The target was a DUF4279 domain-containing protein from Paraburkholderia graminis. Its site combined a surface of β-strands, bearing small polar, hydrophobic and charged side chains, with loops rich in arginine.

Target sequence: MDSHQLAHASFSVSGDDVSPTFWTEYFGVVPDVAHRKGDAIVDRDGQPRGIARRTGVWGVRSKSVVKSDLLEPHLRYLVEHLRLPRADLPELLRRGNVRMRFFCYWDNEAGNRVPDVPDDIRSMMEAMGGIVEVDEYR

Starting minibinder, 77 residues: MYPPRYRDGEIYENLLFTDPDPEEEWDMLAKLANAEDEEIAELAREAMRAKVNGDPEYERYLELIYSRVEAKFFSLR

The predicted pose of the binder on its target:
């Protein structure tokens, strides 16, 4: 009846010193979220809400581009979109104390679905100092 | 009417990856009020009550919600 994606993913780098301008230029893509630690949260009219971001973030999501109830198509899209792996990324993460992550939404209402994170993508992320987290729901 | 499926991580991601207008913000609070994380759910209910009553504490409750959601979503251990 109602269409709801049972899987989707996002990529983020986060940390106290994350610069939206730097990471936008580094990856060469327009992020879905980007702010510095301390930036005010604003409404759609650009009015500050008196709430400050507690960490710097740069991130992209697959949800609006990929239509699949499996994780692999979402993760393959993000890898290709961001042109991962990148040889200089491990050093950038370490020097900047940046946390890098794929965040995977996995809906498993029936209890019979296993998250399909490709082994090569998990290994690639770990080799660069990132992680793949699966947030599974029942 | 179908009850929406509420999943904490998806609600957190939507809150953090969008710039909600007041109507969307209310819908997100309503979803958070039914979230599995009871501490966040209670903050969302407090925020919704404050909004209805014109209570200036609304912005403080929102700040606490964003703070906790950002901590959970971006700071994994």

Every structure and outcome described here was a computed prediction, and none was tested by experiment. Each variant carried changes to the template, meaning the best binder so far, which was initially the starting design.

## Variant 1

With the template as the baseline, E to W at position 25, S to E at 67 and F to N at 74 lowered predicted affinity. Binder E25 had formed a salt bridge with target R49, S67 had hydrogen-bonded to target R54, and F74 had rested against target S14, T55 and V57. The variant could not be placed reliably, so its contacts were unknown.

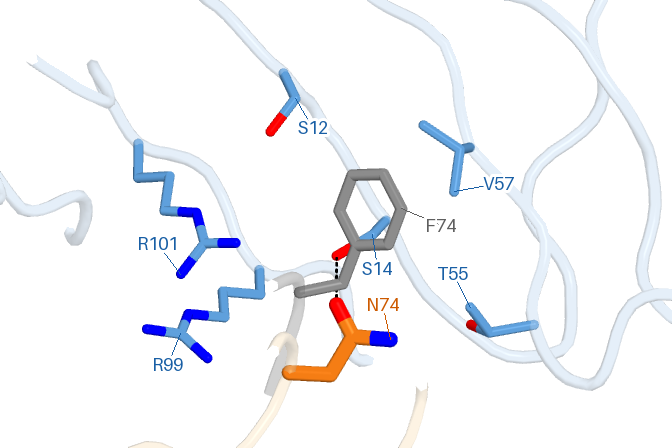
F to N at position 74 near target T55 and V57, with the old side chain gray, the new one orange and target residues blue. In every panel, a dashed line is a polar contact in that particular model; a bond that most other predictions lack is treated as absent in the text.

## Variant 2

R to N at position 5, D to I at 8, E to Y at 59 and F to A at 74 were computed to be unfavorable. No dependable complex emerged. Losing the E59 salt bridge to target R49, or the F74 ring, may have contributed.

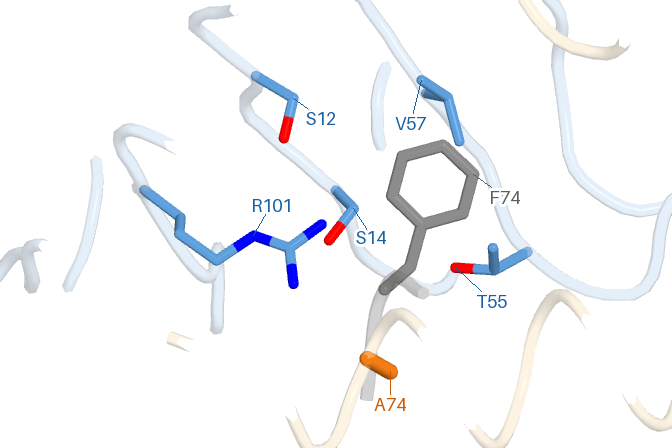
F to A at position 74, overlaid on the template's pose, near target S14, T55 and V57.

## Variant 3

With G to Y at position 9, F to P at 73 and F to L at 74, binding was expected to be weaker than the template's. The G9 backbone had hydrogen-bonded to target D135 and Y137, while F73 had lain against target R101 and F103. The new arrangement was uncertain, although proline may have distorted the binder's fourth helix.

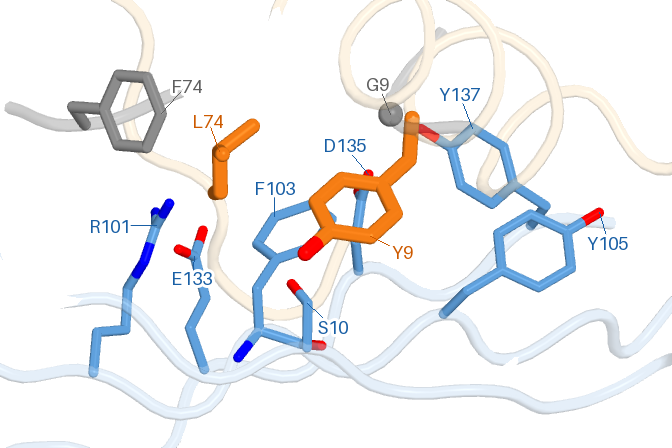
G to Y at position 9 and F to L at 74, overlaid on the template's pose, with target R101, F103 and D135.

## Variant 4

G to R at position 9 and E to S at 10 reduced modelled affinity and left the binding mode unresolved. Binder E10 had hydrogen-bonded to target H8 and Y105 and paired with target K63, a role that short, neutral serine probably could not fill.

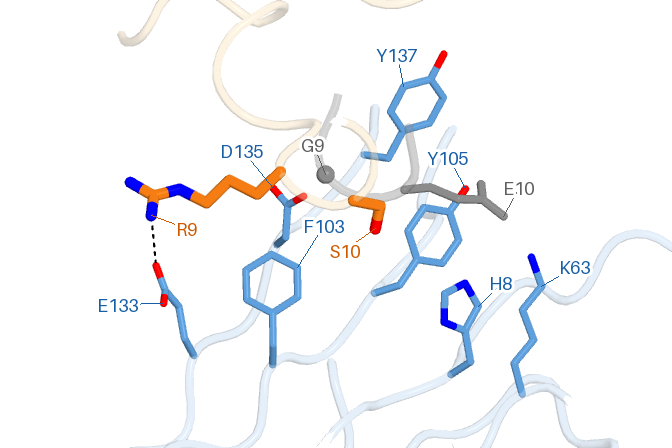
G to R at position 9 and E to S at 10, near target H8, K63, Y105 and D135.

## Variant 5

F to Q at position 74 was predicted to be unfavorable. No trustworthy pose resulted, but this lone change suggested that a flexible amide could not replace a ring against target T55 and V57. The ring had also been absent from variants 1 to 3.

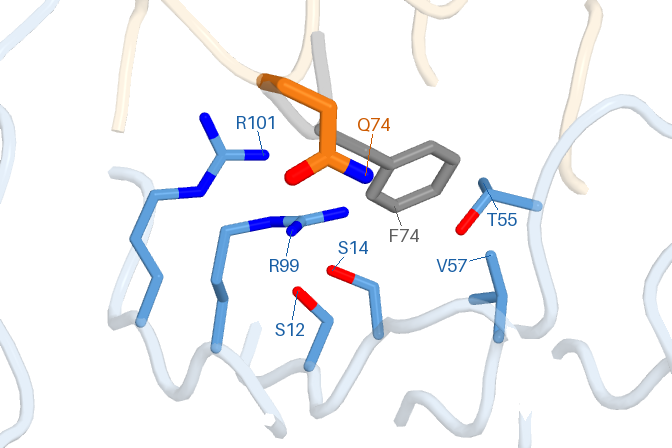
F to Q at position 74, overlaid on the template's pose, near target S14, T55 and V57.

## Variant 6

For E to N at position 63 and F to E at 73, weaker binding was expected. Binder E63 had leaned on target I51, and F73 on target R101 and F103. A carboxylate may have been a poor substitute for that aromatic packing, though the new geometry remained unclear.

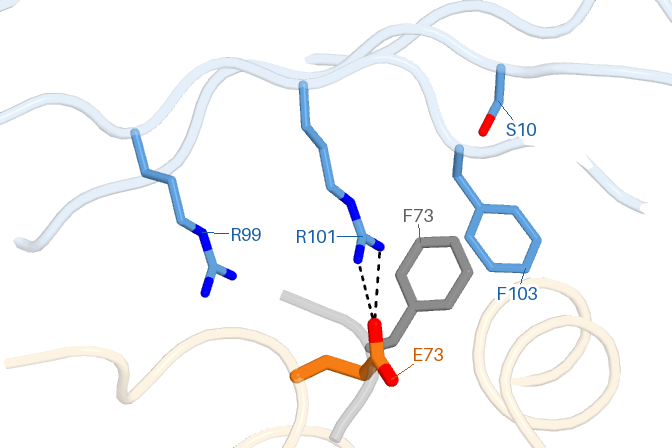
F to E at position 73 near target R99, R101 and F103.

## Variant 7

D to W at position 19, L to F at 62, E to Q at 70 and L to E at 76 lowered computed affinity. Binder L62 had contacted target I51, E70 target R53 and R54, and L76 target I131 and E133. Placing an acid near the last pair may have been costly, but no reliable structure supported a specific cause. The starting design remained the template.

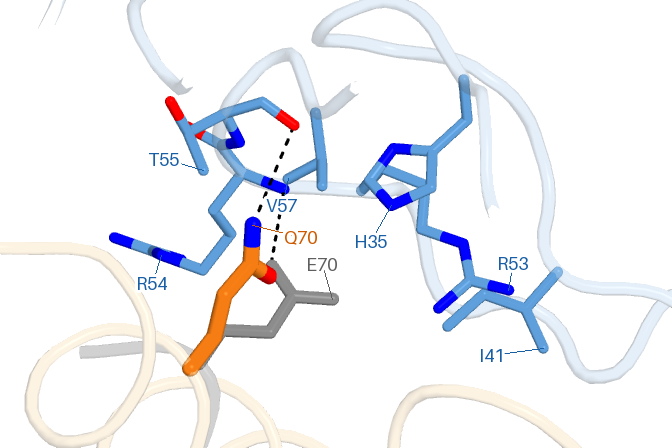
E to Q at position 70 near target R53 and R54.

## Variant 8

P to F at position 20 and S to D at 67 were predicted to be favorable, and both were carried forward. Where proline had only grazed target R44, F20 made a backbone-to-backbone hydrogen bond with it and settled against target I41, D43 and R49. Replacing proline freed a backbone NH, which may have helped the loops pair. D67 added a salt bridge to target R54, although the binder lost its hydrogen bonds to target Y137.

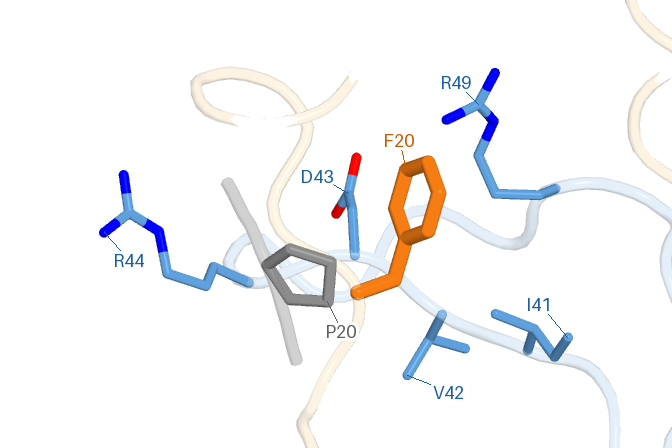
P to F at position 20 near target I41, D43, R44 and R49.

## Variant 9

With F to Y at position 74, binding was expected to be stronger, and this variant became the template. Tyrosine preserved the packing against target S14, T55 and V57 and the backbone hydrogen bond to target R99. Its hydroxyl may have suited these partly polar surroundings, but no new contact explained the gain.

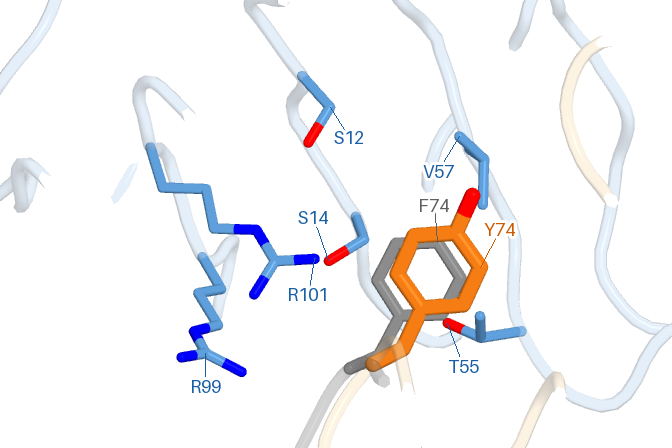
F to Y at position 74 near target S14, T55, V57 and R99.

## Variant 10

E to Q at position 13, F to W at 17 and D to P at 19 raised predicted affinity, and all were retained. F17 had covered target V33 and R61, whereas tryptophan also reached target S10, S12, G59 and V60. The small serines and glycine plausibly left room for a broader ring, though its effect was not isolated. Q13 kept the hydrogen bond to target S10 but gave up the salt bridge to target R61, while P19 merely brushed the target loop.

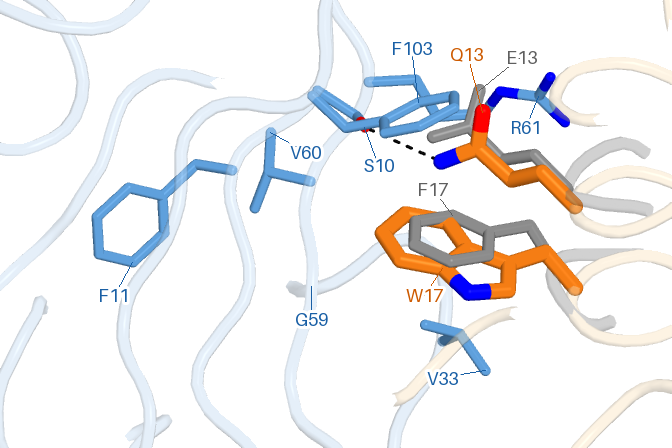
F to W at position 17 and E to Q at 13, near target S10, V33, G59 and R61.

## Variant 11

P to G at position 4 and N to E at 14 had no appreciable computed effect and were not kept. Position 4 made no lasting contact in either form. Position 14 exchanged a hydrogen bond to target R61 for a salt bridge, apparently an even trade.

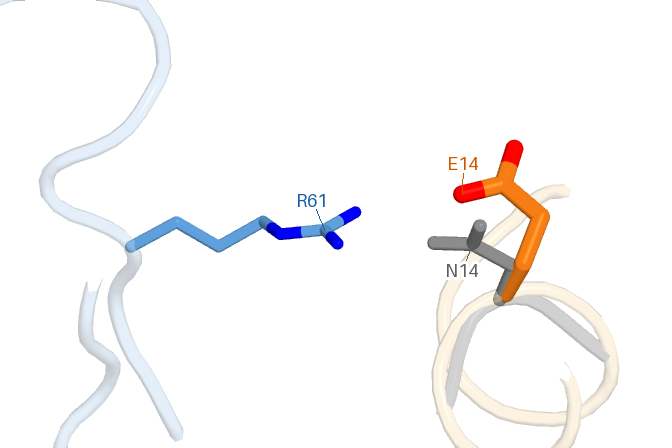
N to E at position 14 beside target R61.

## Variant 12

For P to F at position 4 and R to E at 77, expected binding was on par with the template, which stayed in place. F4 gained contact with target R138, while position 77 lost its backbone hydrogen bond to target R54. These effects may have cancelled, or both may have been minor.

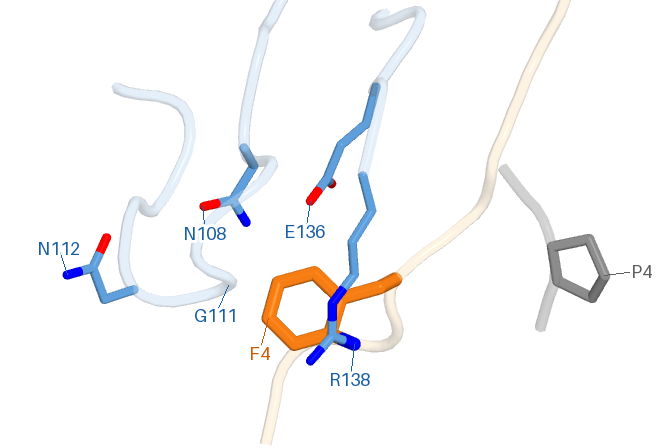
P to F at position 4 near target E136 and R138, with the template overlaid on the variant's pose.

## Variant 13

A to S at position 33 kept modelled affinity at baseline and was set aside. Neither side chain, on the binder's second helix, engaged the target.

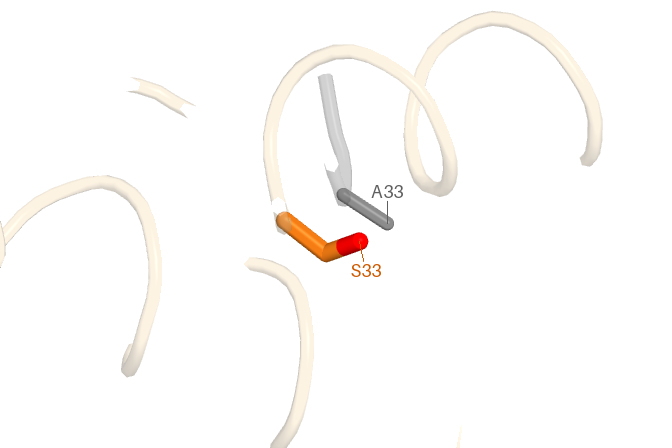
A to S at position 33, with no target residue near enough to draw.

## Variant 14

R to M at position 7, F to M at 20, D to Q at 67 and L to G at 76 were predicted to be neutral and were not adopted. M7 only skimmed target D135, Q67 lost the salt bridge to target R54, and G76 gave up packing against target R54 and T55. M20 shed the ring's contacts but kept the backbone bond to target R44, suggesting that the ring was dispensable.

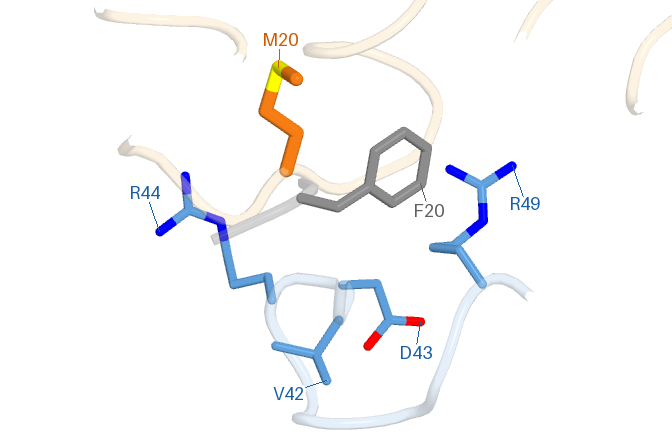
F to M at position 20 near target V42, D43, R44 and R49.

## Variant 15

With G to K at position 9, N to E at 14, D to T at 21 and E to G at 63, stronger binding was expected, giving a new template. Glycine had offered only a backbone bond to target D135, whereas K9 lay along target F103 and D135 and formed a salt bridge with target E133. E14 paired with target R61 and K63, the latter released by binder E10. T21 lost the salt bridge to target R44 as binder E24 gained one, and G63 scarcely reached target I51. Because E14 had brought no gain in variant 11, lysine's fit to the acidic patch was a likely, though unproven, cause.

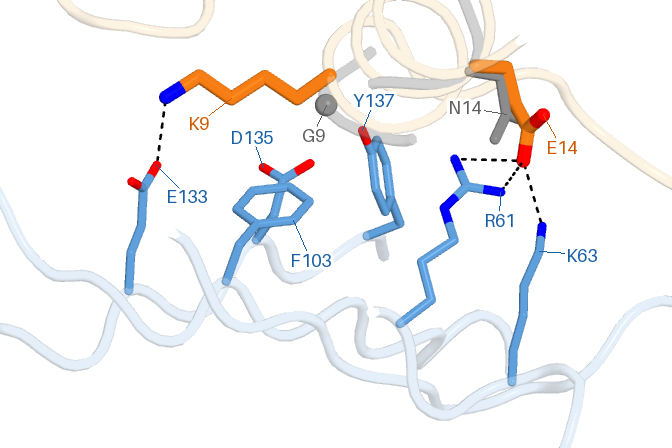
G to K at position 9 and N to E at 14, near target R61, K63, F103, E133 and D135.

## Variant 16

D to A at position 67 left predicted affinity at baseline, and the template stood. Alanine surrendered the salt bridge, backbone hydrogen bond and most of the packing with target R54, implying that these added little.

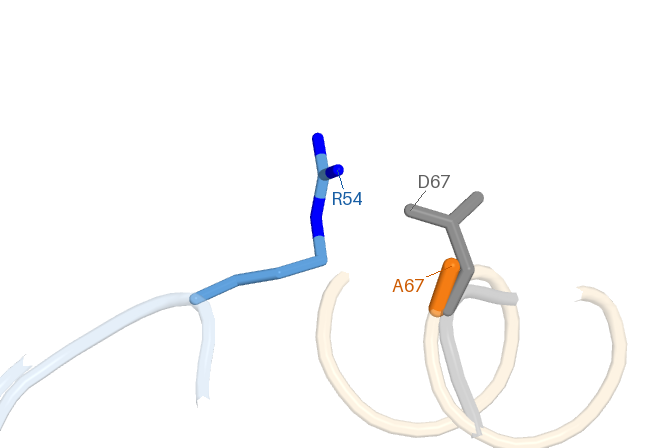
D to A at position 67 beside target R54.

## Variant 17

D to S at position 67 was computed to have essentially no effect and was not retained. Serine hydrogen-bonded to target R54 in place of the salt bridge. This return to the starting residue pointed to position 20 as the likelier source of the gain in variant 8.

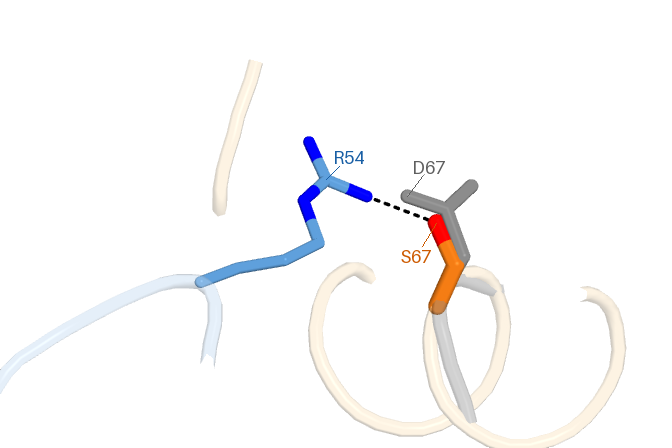
D to S at position 67 beside target R54.

## Variant 18

For R to A at position 5, K to R at 9, F to L at 20 and G to P at 63, binding was expected to be weaker, so the template was kept. R9 added a salt bridge to target D135, and L20 held the backbone bond to target R44. However, position 5 lost its salt bridge to target E109, as did binder E59 to target R49. P63 contacted target I51 but may have strained the fourth helix. These contributions could not be separated.

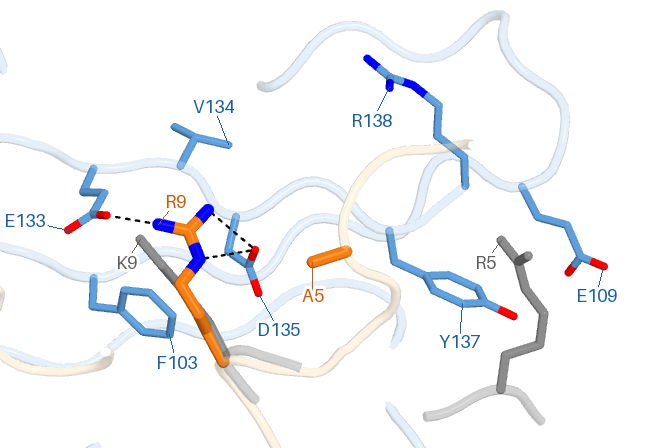
K to R at position 9 and R to A at 5, near target F103, E109, E133 and D135.

## What the predictions favored

Variant 15 was the best design, predicted to bind far better than the start. It carried the new residues K9, Q13, E14, W17, P19, F20, T21, G63, D67 and Y74.

Final sequence: MYPPRYRDKEIYQELLWTPFTPEEEWDMLAKLANAEDEEIAELAREAMRAKVNGDPEYERYLGLIYDRVEAKFYSLR

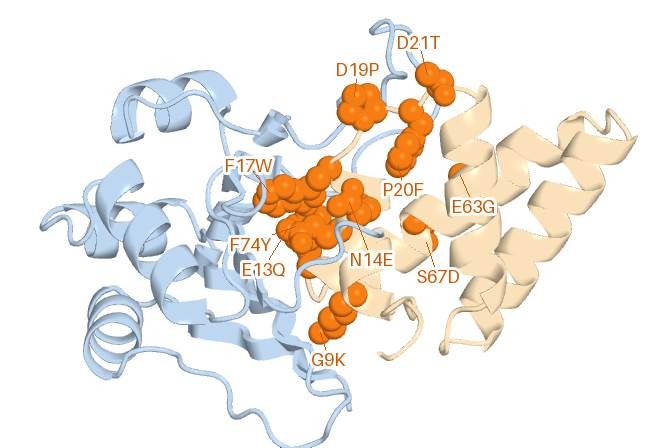
The final complex, with the target pale blue, the binder pale orange and side chains that differ from the start as orange spheres.

The predictions favored a binder that set aromatic rings from its first and fourth helices against the target's strands. The clearest case was position 74, where tyrosine surpassed phenylalanine and glutamine fell short. Grouped changes supported, less directly, phenylalanine at 73, tryptophan at 17, glutamate at 10 facing target H8 and Y105, and lysine at 9 facing target E133. At position 20, a backbone able to bond with target R44 seemed more important than a ring, while position 67 accepted aspartate, serine or alanine.

The models argued against removing the ring at 74. More tentatively, they disfavored proline at 63 or 73 and the loss of the acids at 25 and 59 that paired with target R49.